# Reshaping a minibinder for an Actinomycetes regulatory protein

The binder covers a patch of helices and loops on its target, a regulatory protein from Actinomycetes. Aromatic rings and a leucine lie there among histidines, acidic side chains and arginines.

Target sequence: MTVAPDRPAVALRHGRDLVSPELFERLTDFCAEEYGYERSLAERIMDEALAFVDVMGRTGEGMSPSRAVDPGWHTFRLHTEEYDAFCRTRYGRFVHHTPKSRYRDRATMADAVARIRAHGFSVDESLWGTRADCNEPACCGDGPCC

Starting 76-residue minibinder: GMTFEEFLERLRELFERQMREKGLNYDLRPLFDALRAAGADDYEALFEVLMKFRRRYPGIRFGDAYTALDDYFDDN

All structures and binding changes here are computed predictions, not laboratory measurements. Each candidate is made from, and compared with, the best design so far, called the baseline. Every swap is in the binder.

## Arg54 to Leu, Asp74 to Asn

What's the binding verdict on this pair? Favorable: predicted binding is stronger, and both swaps enter the baseline. On helix 3, Leu54 gives up a salt bridge to target Glu34 but still rests against Phe30. On helix 4, Asn74 trades a hydrogen bond to the target's Lys100 backbone for contact with Pro99.

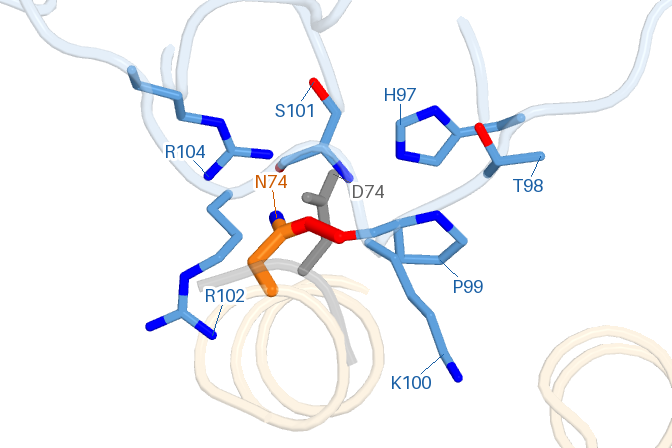
Asp74 to Asn near target Pro99 and Lys100, with the old side chain gray, the new one orange and target residues blue. Here and below, any dashes link polar atoms that lie close in one sampled model; some don't hold up in repeat predictions, and the text doesn't count them.

## Gly1 to Ser, Asp64 to Pro, Asn74 to Asp

If these swaps go in, does binding go down? No, it is predicted to hold about steady, and the baseline stays. Position 1 has no lasting target contact, position 64 only grazes the surface, and Asp74 exchanges target Pro99 for a hydrogen bond to Ser101.

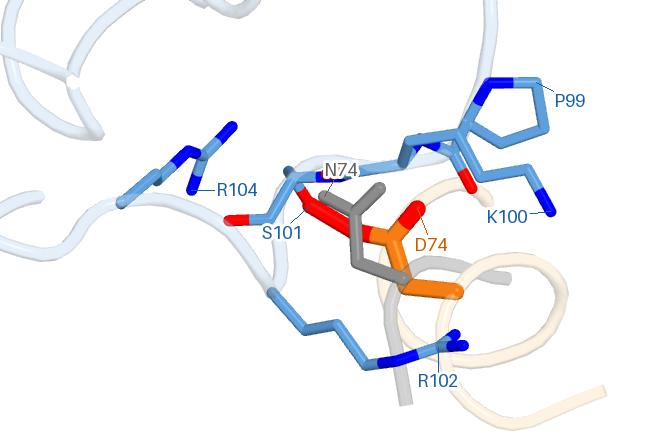
Asn74 to Asp near target Pro99 and Ser101.

## Met51 to Ala

Does Met51 to Ala outperform the baseline? It does in the prediction, and it is carried forward. Methionine on helix 3 leans on target Leu78, which alanine hardly reaches, while binder Asn74 shifts from target Pro99 to Arg102. Less bulk may let the helix settle more comfortably.

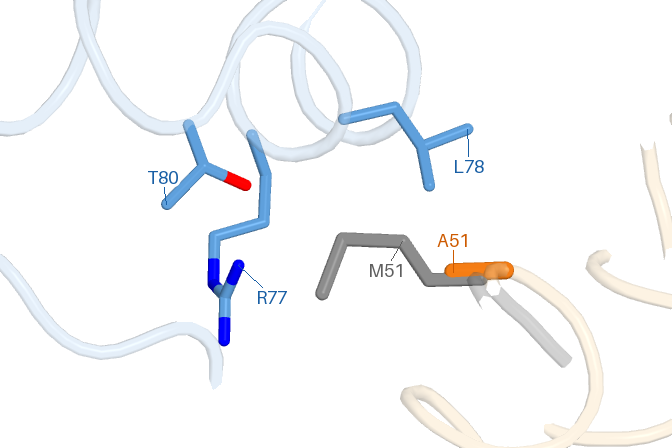
Met51 to Ala beside target Leu78.

## Glu44 to Asp, Leu54 to Arg, Asp70 to Arg

Are these swaps a gain, a loss or a wash? A predicted loss. Asp44 keeps the salt bridge to target Arg77, Arg54 regains one to target Glu34, and Arg70 pairs with the target's own Asp70. However, position 70 loses target His74 and Arg102, and binder Arg10 nears the like-charged target Arg67.

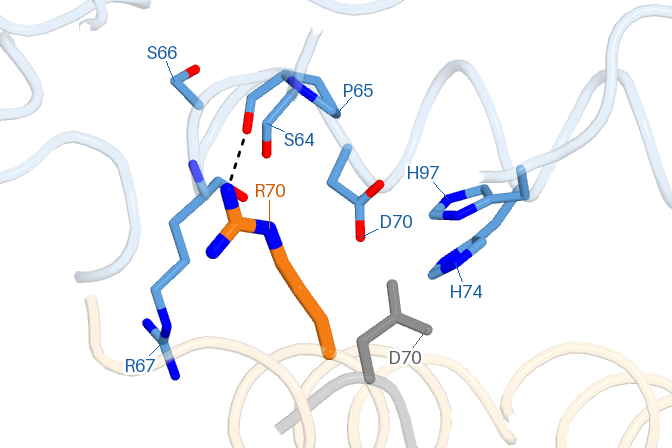
Asp70 to Arg near target Pro65, Asp70 and His74.

## Leu54 to Met, Arg61 to Pro, Gly63 to Asn

Does this trio sacrifice binding strength? Yes, predicted strength falls sharply, and the binder cannot be reliably placed. In the baseline, Arg61 and Gly63 hydrogen bond to the backbone of target Glu33 and Glu34, respectively. A rigid proline or a side chain at 63 could disrupt that close approach.

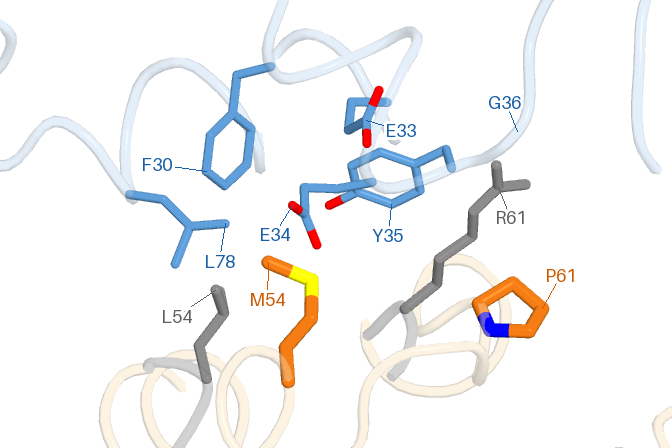
Leu54 to Met and Arg61 to Pro near target Phe30, Glu33 and Glu34.

## Asp70 to Arg

What's the verdict on Asp70 to Arg alone? Unfavorable: modelled binding weakens. Arginine turns repulsion from target Asp70 into a salt bridge and bonds to the backbone of Pro65 and Ser66. Losing aspartate's hydrogen bond to target His74 and salt bridge to Arg102 may outweigh that here.

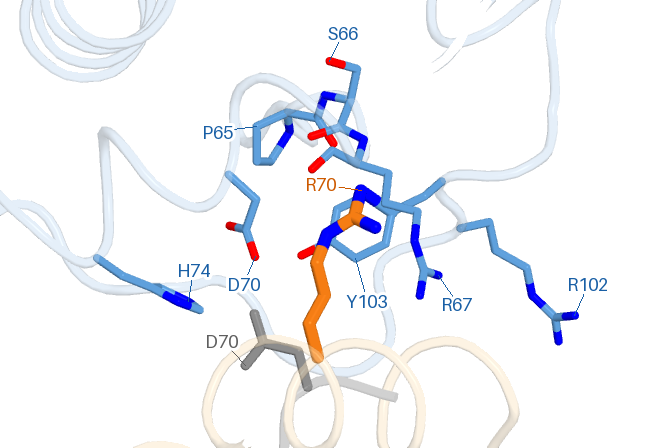
Asp70 to Arg among target Pro65, Ser66, Asp70 and Arg102.

## Phe47 to Ser, Gly63 to Tyr

With these swaps, does binding go down? Yes, it is predicted to drop steeply, leaving no trustworthy bound structure. Serine removes the helix 3 ring that lies against target His74, Arg77 and Leu78, while tyrosine may crowd the backbone contact with target Glu34. Either could be responsible.

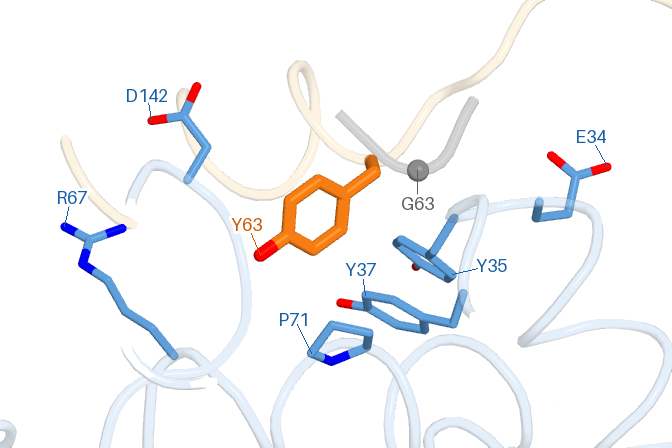
Gly63 to Tyr near target Glu34 and Tyr35.

## Leu54 to Arg

Is it fair to say Leu54 to Arg outperforms the baseline? No, it is predicted to underperform. Arginine keeps contact with target Phe30 and adds a salt bridge to Glu34, so the contacts alone don't explain this. A compact nonpolar side chain may better suit the neighboring ring.

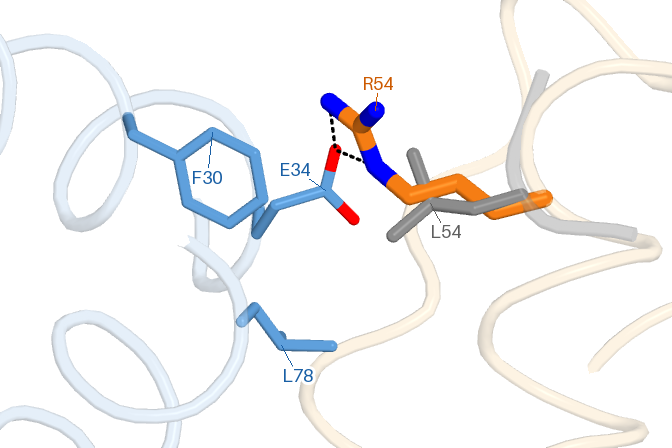
Leu54 to Arg beside target Phe30 and Glu34.

## Tyr66 to Ile

A quick check on Tyr66 to Ile: gain, loss or wash? A computed loss. Both helix 4 side chains touch target His74 and Leu78, but binder Glu48 loses its salt bridge to target Arg77. Isoleucine, branched close to the backbone, may seat the helix differently.

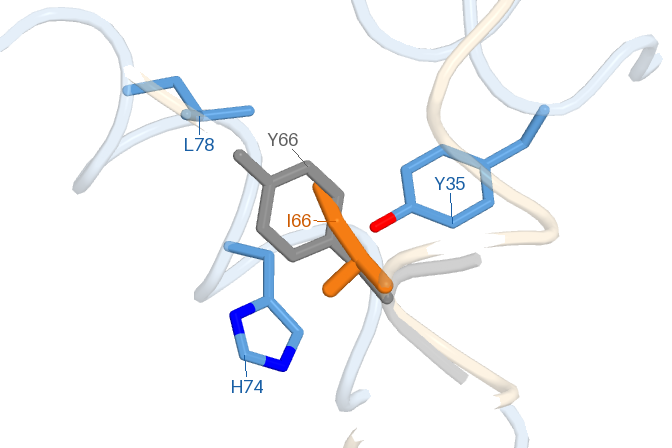
Tyr66 to Ile near target His74 and Leu78.

## Glu44 to Arg, Phe47 to Trp, Asp70 to Leu

Do these swaps cost binding strength? Yes, the predicted cost is large, and no dependable pose emerges. Arg44 puts a positive charge where glutamate pairs with target Arg77, Trp47 adds bulk, and Leu70 cannot keep aspartate's polar bonds. Any of these could contribute.

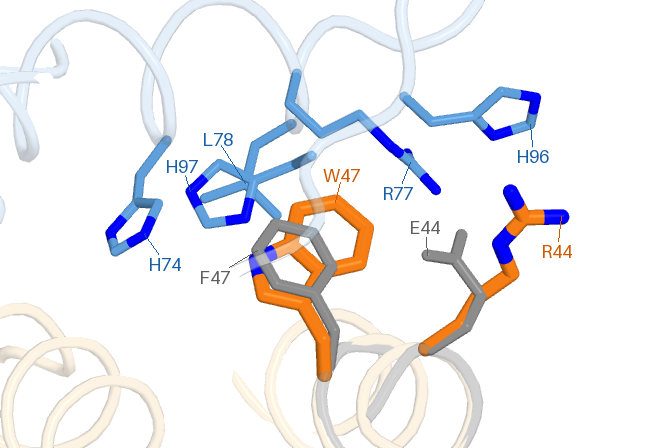
Phe47 to Trp and Glu44 to Arg, laid onto the earlier design's pose, near target His74, Arg77 and Leu78.

## Thr67 to Asp

What's the binding verdict on Thr67 to Asp? Very unfavorable: predicted binding is far weaker. On helix 4, threonine only brushes target Tyr35 and Arg67, and aspartate brushes Tyr35 and His74. Such light contacts don't explain the drop, though extra negative charge may be unwelcome here.

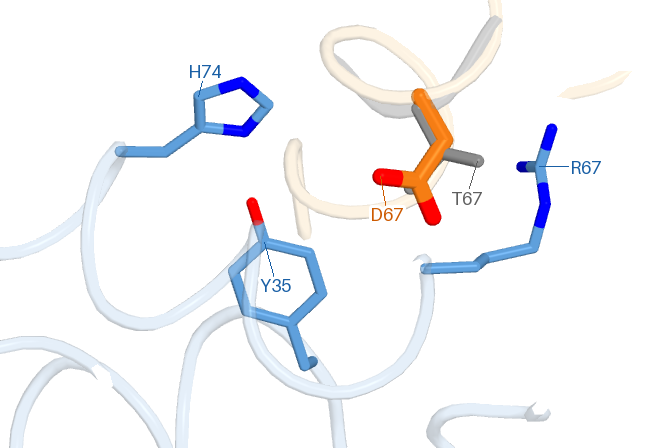
Thr67 to Asp near target Tyr35, Arg67 and His74.

## Ile60 to Tyr, Arg61 to Gly, Asp70 to Tyr

If all three are introduced, does binding fall? Yes, it falls a long way in the prediction, and the binder's placement becomes uncertain. Glycine removes a loop side chain that rests on target Glu34, while the tyrosines add bulk and take away the charge paired with target Arg102.

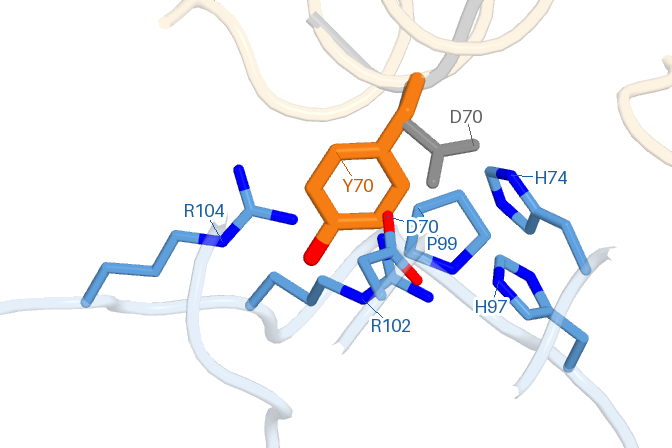
Asp70 to Tyr, laid onto the earlier design's pose, near target Asp70, His74 and Arg102.

## Leu46 to Gln, Leu54 to Arg, Asn74 to Asp

Does this candidate beat the baseline? No, it is expected to bind less well. Position 46 makes no lasting target contact, and Asp74 keeps target Arg102 while adding Pro99. Arg54 again bridges to target Glu34, but its poor showing alone makes it a likely contributor.

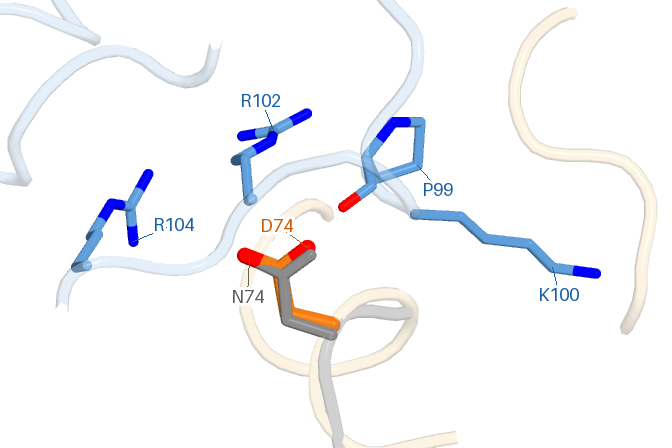
Asn74 to Asp near target Pro99 and Arg102.

## Tyr43 to Ala, Phe62 to Pro

Gain, loss or wash for this pair? A large predicted loss, without a credible docked arrangement. Alanine deletes the ring lying against target His97 and Pro99. Proline lacks a backbone amide hydrogen, so it probably breaks the bond from position 62 to target Glu34.

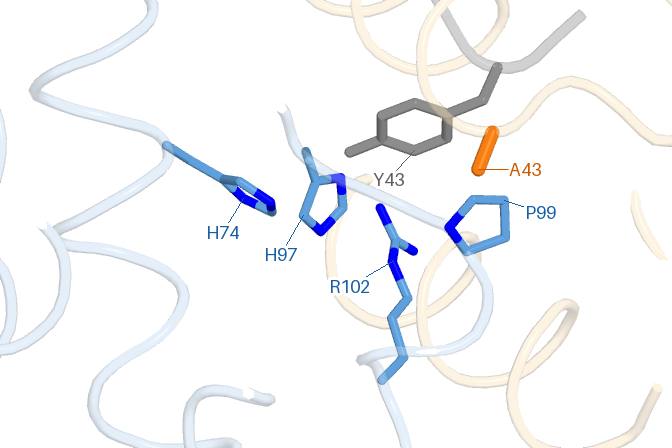
Tyr43 to Ala near target His97 and Pro99.

## Phe47 to Gln

Does Phe47 to Gln sacrifice binding strength? Yes, a great deal of predicted strength. A hydrogen bond to target Arg77 replaces the ring's packing against His74, Arg77 and Leu78. Binder Glu44 and Glu48 also lose their salt bridges to that arginine, suggesting the ring supports this arrangement.

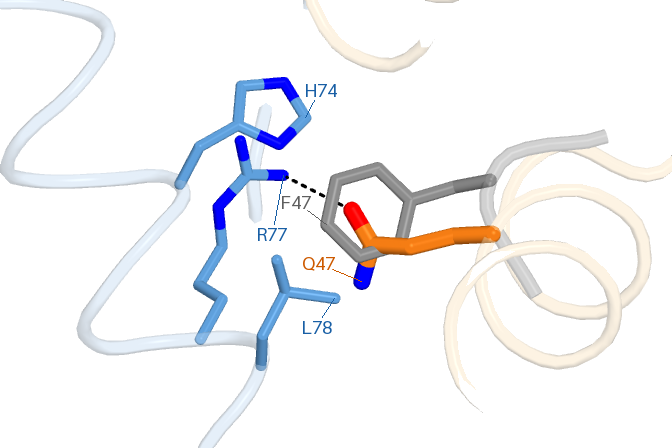
Phe47 to Gln beside target His74, Arg77 and Leu78.

## Phe47 to Asp, Asp70 to Arg

What's the verdict on these together? Indifferent: no real change is predicted, so the baseline stands. Asp47 hydrogen bonds to target His74, while Arg70 bridges to target Asp70 and bonds to Tyr35. Asp47 may take over the old aspartate's hold on that histidine, offsetting the missing ring.

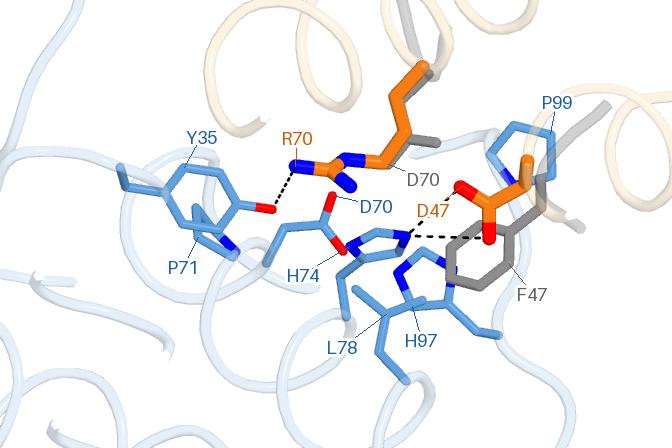
Asp70 to Arg and Phe47 to Asp near target Tyr35, Asp70 and His74.

## Leu46 to Gln, Tyr66 to Leu, Asp70 to Arg

With these swaps in place, does binding go down? No, predicted binding goes up, and all three enter the baseline. Leu66 keeps target His74 and exchanges Leu78 for Tyr35. Arg70 bridges to target Asp70 and bonds to the Pro65 backbone, while Gln46 makes no lasting target contact. Since Arg70 alone fares worse, its effect may depend on its companions.

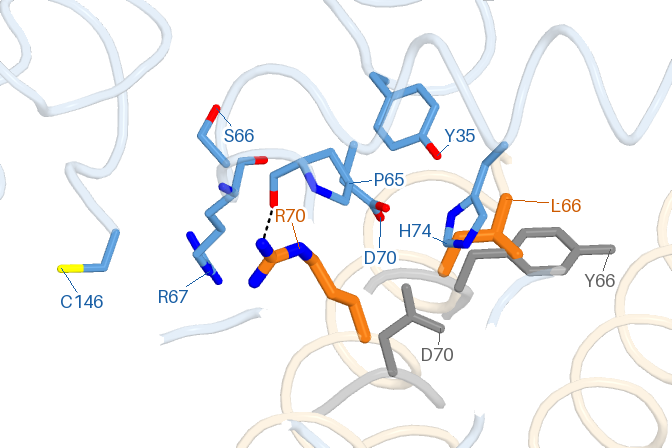
Asp70 to Arg and Tyr66 to Leu near target Tyr35, Pro65, Asp70 and His74.

## Phe62 to Gly, Asn74 to Gln

Does this pair outperform the new baseline? No, it underperforms in the prediction. Gly62 keeps the backbone bond to target Glu34, and position 74 skims target Arg104 instead of Ser101. Binder Leu54 loses target Phe30, perhaps because glycine loosens the start of helix 4.

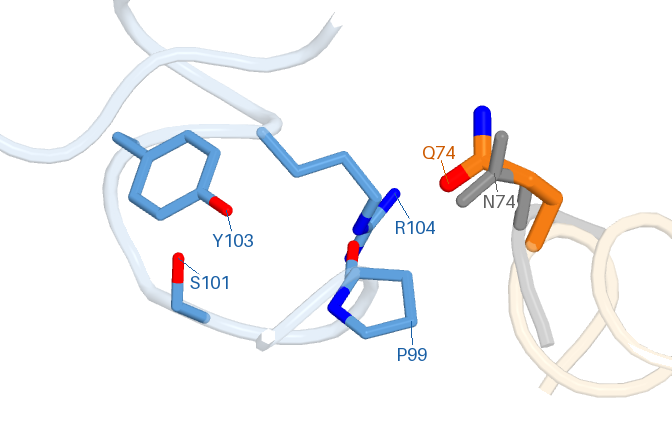
Asn74 to Gln near target Ser101 and Arg104.

## The resulting design

The best design carries Leu46 to Gln, Met51 to Ala, Arg54 to Leu, Tyr66 to Leu, Asp70 to Arg and Asp74 to Asn. It is predicted to bind far better than the start, with a confidently modelled interface.

Final sequence: GMTFEEFLERLRELFERQMREKGLNYDLRPLFDALRAAGADDYEAQFEVLAKFLRRYPGIRFGDALTALRDYFNDN

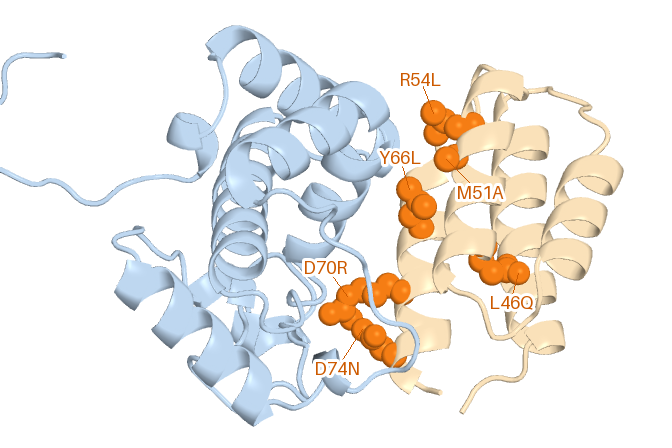
The final complex, with the target pale blue, the binder pale orange and side chains that differ from the start as orange spheres.

## What this target wants

On helix 3, the predictions favor Phe47 against target His74, Arg77 and Leu78, a small residue at 51, and leucine over arginine at 54, beside target Phe30. The favored design also keeps Tyr43 against target His97 and acidic side chains at 44 and 48 for target Arg77.

Binder residues 61 to 63 hold target Glu33 and Glu34 through hydrogen bonds involving the backbone. Along helix 4, Asp71 and Asp75 pair with target Arg67 and Arg104. Nonpolar Leu66 and positive Arg70 are favored as a set with Gln46.

The predictions argue against glutamine at 47, isoleucine at 66, aspartate at 67 and arginine at 70 by itself. Proline at 61 or 62 and larger residues at 63 also look risky, though they appear only alongside other swaps. An added salt bridge does not guarantee better predicted binding, so weigh it against the contacts it displaces.